The target is mouse Developmental pluripotency-associated protein 5A.

Target sequence: MMVTLVTRKDIPPWVKVPEDLKDPEVFQVQSLVLKYLFGPQGSRMSHIEQVSQAMFELKNLESPEELIEVFIYGSQNNKIRAKWMLQSMAERYHLRQQKGVLKLEESMKTLELGQCIE

Starting minibinder: NFLSSPEAIRRAQRLNREMDDYERRLAASSSPAERARLRRLIRRDNRAFGRLVRRFYRDVDREVYGEAGAALLDALQ

This is the structural model for those sequences.
């Protein structure tokens, strides 16, 4: 496994020991979902790092699916909480997209029924 | 807005530190009563952390979709 954070310049102060840089939690997301999680150009990344006391690094997998690997560093507990937070946000995003589509489909189905009655 | 406030960040970081302390003490304890108390404190702090995260979700939705859009999305749940 390649560690892409070896040369990171601004290690956060809550990453205190070399062990915090080992055995990252890893989590994959599509680039669109990542934009929701971290904001445009990563604008929310620092806030999420501060809240979870973790450190994130991103690796573009250069796949047709435009997947991004998110590497999460920090103490074991901080990595787990950060991963939970990001996964929960990603799941929330997907559920909202699915519910929006279902509501639209229900509305269109109702409209079709009204047109058929005519 | 909520998670950009220094106080919200400090509260989240305090909960993390408290949970880490409780877990260290739990690992070192052989007293069933003390272990049970520490587990309750960890659960309490974990729920509080979850509430902060859910507030963060609402702030993100407002940023992405605006106030009206975020309210509409909440109504779809």
């Amino acid at each position: 496994m390649m560690v892409t954070l070896v040369t990171r310049k601004d290690i956060p102060p809550w990453v205190k020991v070399p062990e915090d840089l080992k055995d990252p939690e890893v989590f994959q997301v599509q680039s669109l979902v990542l934009k929701y999680l971290f904001g445009p150009q990563g604008s929310r990344m620092s806030h999420i790092e501060q809240v979870s006391q973790a450190m994130f690094e991103l690796k573009n997998l250069e796949s047709p699916e435009e997947l991004i690997e998110v590497f999460i560093y920090g103490s074991q507990n901080n990595k787990i909480r950060a991963k939970w937070m990001l996964q929960s946000m990603a799941e929330r995003y997907h559920l909202r997209q699915q519910k929006g589509v279902l509501k639209l489909e229900e509305s269109m189905k109702t409209l079709e029924l009204g047109q058929c009655i005519e | 807005n909520f998670l950009s406030s220094p106080e919200a960040i400090r509260r989240a970081q305090r909960l993390n530190r408290e949970m880490d302390d409780y877990e260290r003490r739990l690992a070192a304890s052989s007293s069933p009563a003390e272990r049970a108390r520490l587990r309750r404190l960890i659960r309490r702090d974990n729920r509080a952390f979850g509430r902060l995260v859910r507030r963060f979700y609402r702030d993100v939705d407002r940023e992405v979709y605006g106030e009206a859009g975020a309210a509409l999305l909440d109504a779809l749940q």

All structures and binding effects described here are computed, and none has been measured.

The first step swaps binder Gln13 to Asn and Arg58 to Glu. Gln13 hydrogen-bonds to the target's Gln50 backbone and rests on its Gln53, while Arg58 has no steady partner. Predicted binding is essentially unchanged, so the starting design remains the baseline. The shorter Asn13 keeps only the Gln53 contact, and Glu58 just grazes target Arg92.

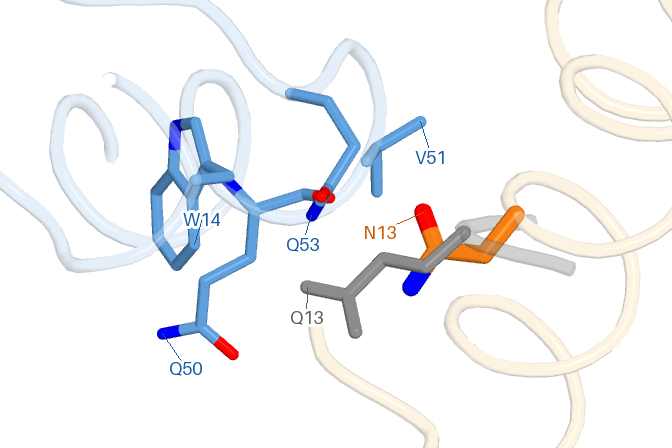
Gln13 to Asn, with the old side chain gray, the new one orange, and target Trp14, Gln50, Val51 and Gln53 blue. In every panel, a dashed line is a polar contact in that particular model; the description keeps to bonds found in a majority of the models.

Next come Ile9 to His and Phe56 to Asp. Ile9, on the binder's first helix, touches target Gln50; Phe56, on the second, lies against target Arg44, Ile48, Met85 and Met89. Predicted binding is far weaker, and both swaps are dropped. The binder cannot be placed reliably. A carboxylate facing that largely hydrophobic patch is the likely problem, though His9 may contribute.

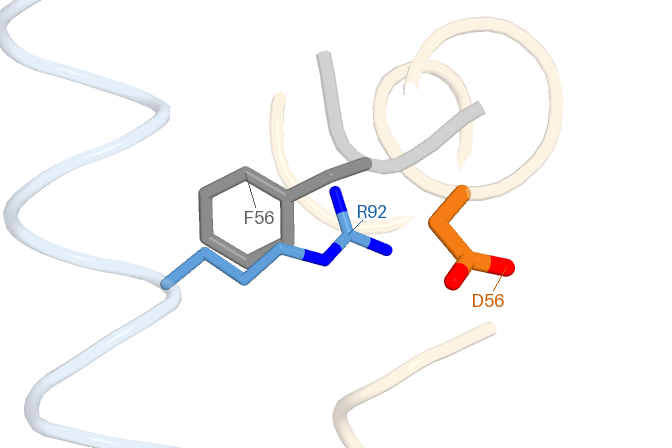
Phe56 to Asp, with the old binder overlaid on the new pose and target Arg92 shown.

Binder Ile9 to Leu then alters the residue against target Gln50 by itself. It underperforms in silico and is discarded. Leu9 reaches target Gln50 and Val51, but binder Gln13 and Asn16 lose hydrogen bonds to target Gln50 and Gln53, respectively. The different branching may nudge the first helix out of position.

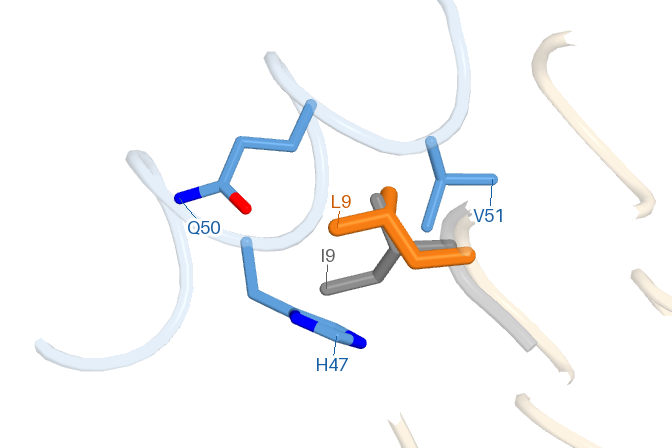
Ile9 to Leu beside target His47, Gln50 and Val51.

Another step pairs Ile9 to Thr with Tyr57 to Gln. Ile9 again starts against target Gln50, while Tyr57 covers target Ser88, Met89 and Arg92 and hydrogen-bonds to the Met89 backbone. Predicted binding is slightly stronger, and this becomes the baseline. Thr9 only brushes the target. Gln57 retains the Met89 and Arg92 interactions and adds a hydrogen bond to target Tyr36. That bond may help, but the swaps' effects cannot be separated.

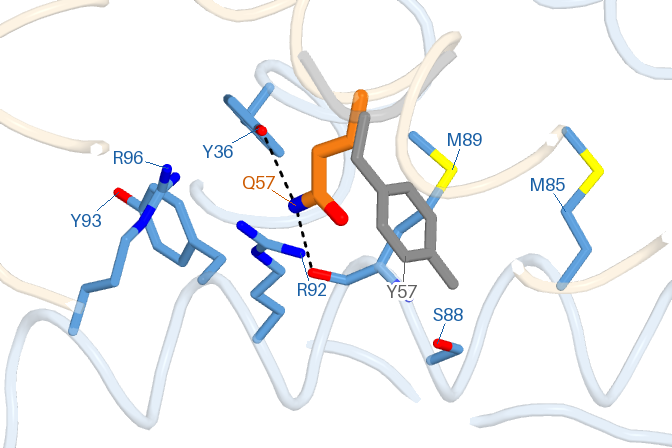
Tyr57 to Gln among target residues including Tyr36, Ser88, Met89 and Arg92.

On the binder's second helix, Val53 to Leu comes with Asp61 to Phe. Val53 nestles against target Trp84, Met85 and Met89; Asp61 hydrogen-bonds to target Tyr36 and forms a salt bridge with target Arg96. The pair underperforms by a wide margin in silico and is rejected. No dependable binding geometry emerges. Leucine may crowd a snug site, and phenylalanine cannot replace aspartate's polar interactions, so either could be responsible.

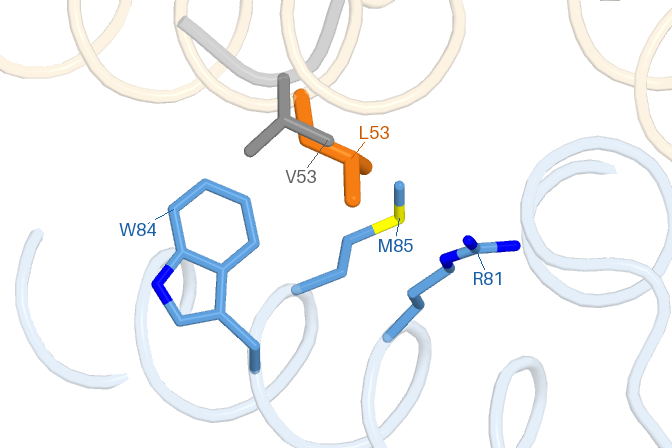
Val53 to Leu, with the old binder overlaid on the new pose, near target Arg81, Trp84 and Met85.

Leu3 to Met changes a binder loop residue whose backbone hydrogen-bonds to target His47. Predicted binding hardly moves, and the baseline stands. Met3 leans on target Val51, while hydrogen bonds along the first helix are both gained and lost, perhaps cancelling out.

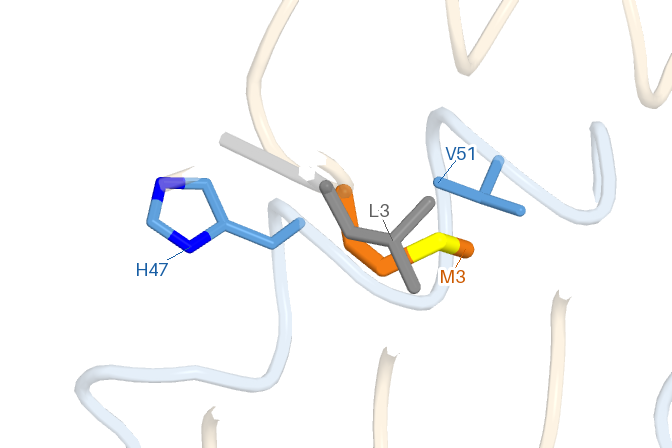
Leu3 to Met with target His47 and Val51.

Gly50 to Ile adds a side chain where the binder only skims target Trp84. The variant performs like the baseline in silico and is not kept. Ile50 does settle against the indole, but binder Phe49 loses its own contact there and Gln57 loses its bond to target Tyr36, which suggests an even trade.

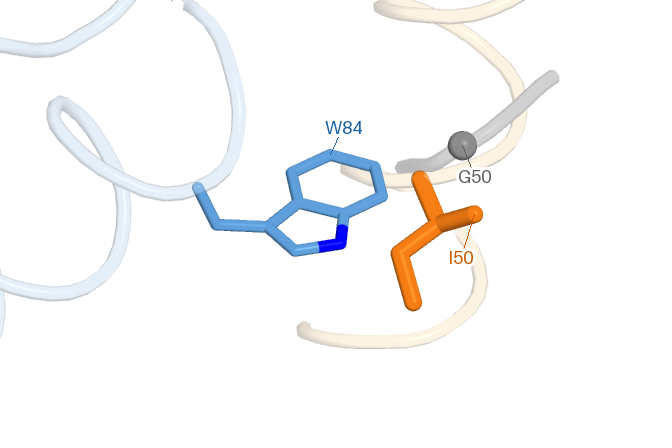
Gly50 to Ile next to target Trp84.

With Met19 to Gln, a binder residue lying along target Arg81 becomes polar. There is little change in predicted binding, so methionine stays. Gln19 preserves the packing and hydrogen-bonds to Arg81, a gain possibly offset by the lost bond between binder Glu23 and target Asn77.

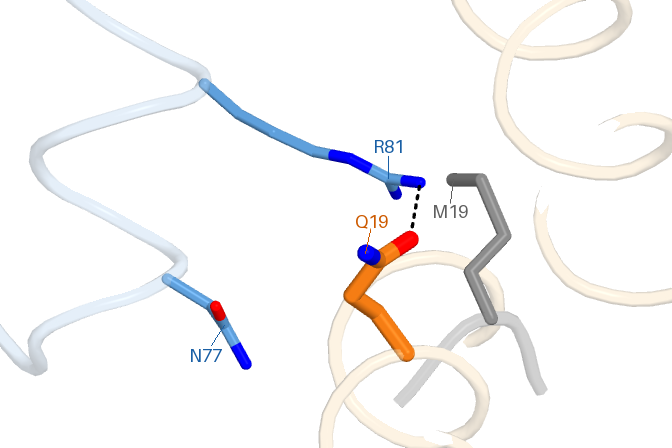
Met19 to Gln with target Asn77 and Arg81.

Next door, Asp20 to Glu lengthens a binder side chain that hydrogen-bonds to target Asn77 and pairs with the charge of target Arg81. Predicted binding stays level, and the baseline is retained. Glu20 still touches Asn77 but gives up the salt bridge and bonds to target Ser75 instead. This polar patch seems to accept alternative arrangements.

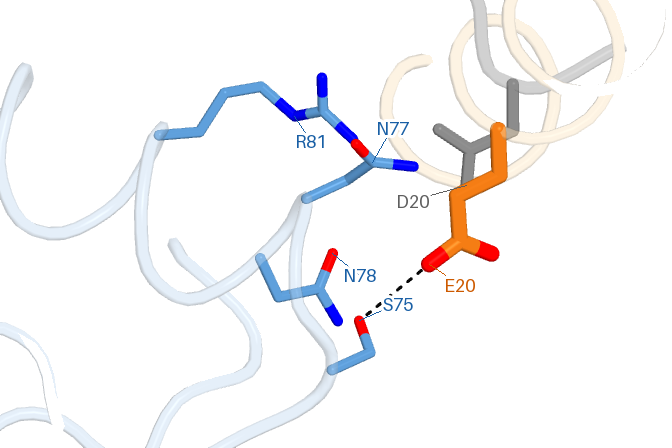
Asp20 to Glu near target Ser75, Asn77, Asn78 and Arg81.

Binder Val64 to Glu puts a charge at a position resting on target Tyr36. In silico the result is roughly a tie, and valine remains. Glu64 forms a salt bridge with target Arg44, but the Tyr36 contact goes, as do hydrogen bonds from binder Asn16 and Glu23. Those losses may absorb any benefit.

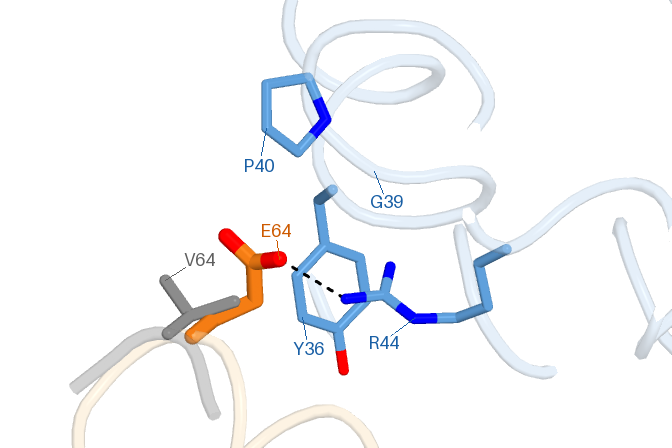
Val64 to Glu with target Tyr36, Gly39, Pro40 and Arg44.

Asn46 to Met alters a position on the binder's second helix that has no consistent contact with the target. It outperforms the baseline in silico and is carried forward. Met46 lies against target Arg81 and Trp84, and binder Thr9 gains a hydrogen bond to target His47. The long, flexible side chain probably reaches nonpolar surface that asparagine leaves uncovered.

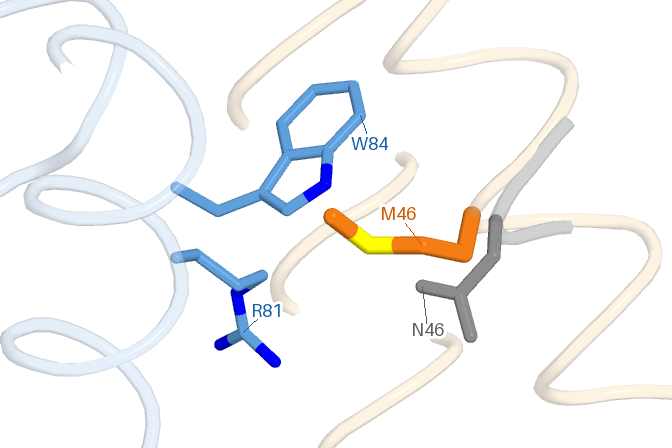
Asn46 to Met beside target Arg81 and Trp84.

The following step combines binder Glu23 to Tyr with Met46 to Ile. In this baseline Glu23 only grazes target Asn77, while Met46 contacts target Arg81 and Trp84. Predicted binding is about the same, and neither swap is adopted. Tyr23 makes only glancing contact and Ile46 has no steady partner. New packing elsewhere, including binder Phe49 on Arg81, may compensate, so the methionine contact does not appear indispensable.

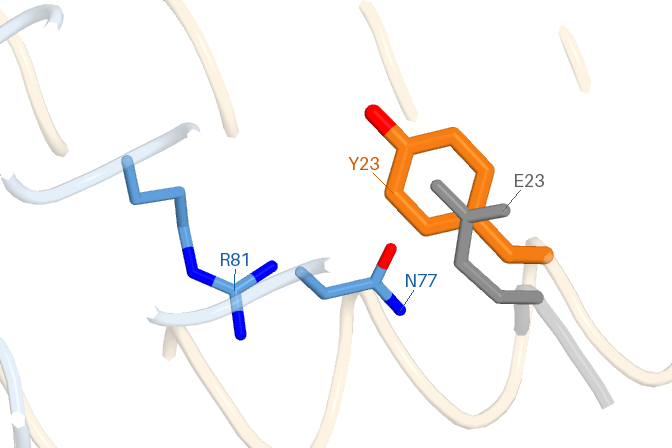
Glu23 to Tyr near target Asn77 and Arg81.

Binder Phe56 to His replaces the ring that now sits among target His47, Ile48, Met85 and Met89. Predicted binding is much weaker, so phenylalanine stays. His56 holds on to Ile48 and Met89 but loses His47 and Met85. A smaller, more polar ring probably covers this hydrophobic patch poorly, consistent with the earlier variant carrying aspartate here.

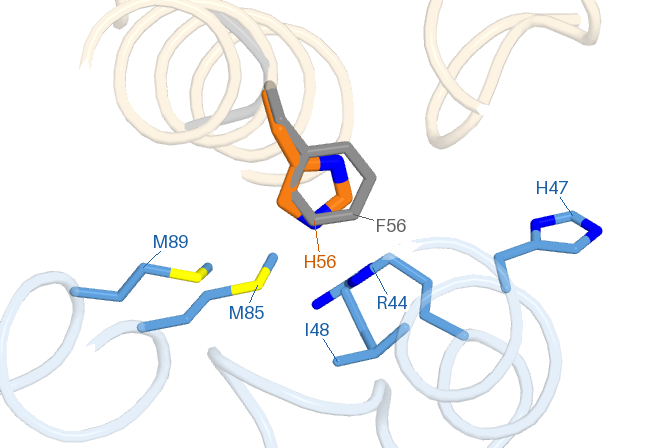
Phe56 to His among target Arg44, His47, Ile48, Met85 and Met89.

Farther along that helix are Val60 to Leu and Tyr65 to Met. Val60 sits against target Tyr36 and Arg44, while Tyr65 lightly touches target Tyr36, Tyr93 and Gln97. Together the swaps underperform badly in silico and are set aside. Leu60 keeps the same partners and Met65 meets target Arg96, but binder Val53, Phe56 and Gln57 lose contacts with target Met89, His47 and Tyr36, respectively. Extra bulk at position 60 may displace the helix, although Met65 cannot be excluded as the cause.

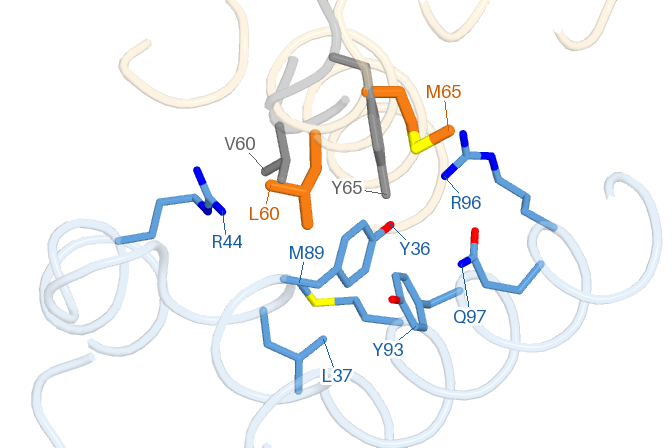
Val60 to Leu and Tyr65 to Met, with target residues including Tyr36, Arg44, Tyr93 and Arg96.

Back on the binder's first helix, Asn16 to Leu removes an amide that hydrogen-bonds to target Gln53, Arg81 and the Val51 backbone. Predicted binding is slightly stronger, and the swap joins the baseline. Leu16 fits against target Ser52, Gln53 and Arg81 without those bonds. Packing on their nonpolar portions may be worth a little more than hydrogen bonds that compete with water.

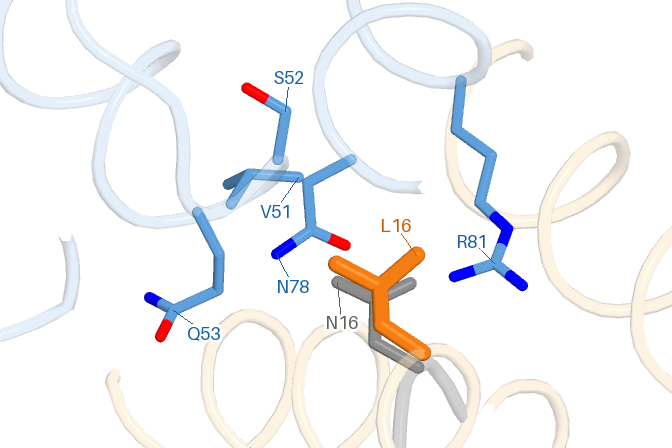
Asn16 to Leu with target Val51, Ser52, Gln53, Asn78 and Arg81.

The best design overall carries Ile9 to Thr, Asn16 to Leu, Asn46 to Met and Tyr57 to Gln. Its modelled interface is confident, and its predicted binding is far stronger than the starting design's.

Final sequence: NFLSSPEATRRAQRLLREMDDYERRLAASSSPAERARLRRLIRRDMRAFGRLVRRFQRDVDREVYGEAGAALLDALQ

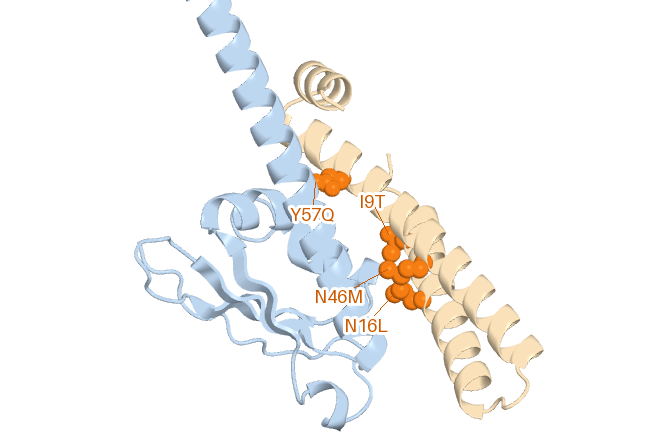
The final complex, with the target pale blue, the binder pale orange, and side chains that differ from the start as orange spheres.

Against this target, the predictions favor a closely fitted hydrophobic face on the binder's second helix. The clearest preference is a large nonpolar ring at position 56, covering target Ile48, Met85 and Met89. Compact valines at 53 and 60 flank it, while Phe49 and a long, flexible Met46 extend the packing over target Trp84. On the first helix, leucine is mildly preferred at 16, even among polar neighbors.

Around this core, the favored design uses hydrogen-bonding and acidic side chains. Binder Thr9 and Gln57, supported only as a pair, bond to target His47 and Tyr36, respectively. Binder Asp20 and Glu23 meet target Arg81, Asp61 meets target Arg96, and Glu63 meets target Arg44.

The predictions argue against polar or charged residues at binder position 56 and against leucine at 9. They also suggest caution about enlarging Val53 or Val60 and replacing Asp61 or Tyr65, though that evidence comes from paired swaps. An added hydrogen bond or salt bridge at the rim brings little predicted benefit when existing contacts are lost along with it.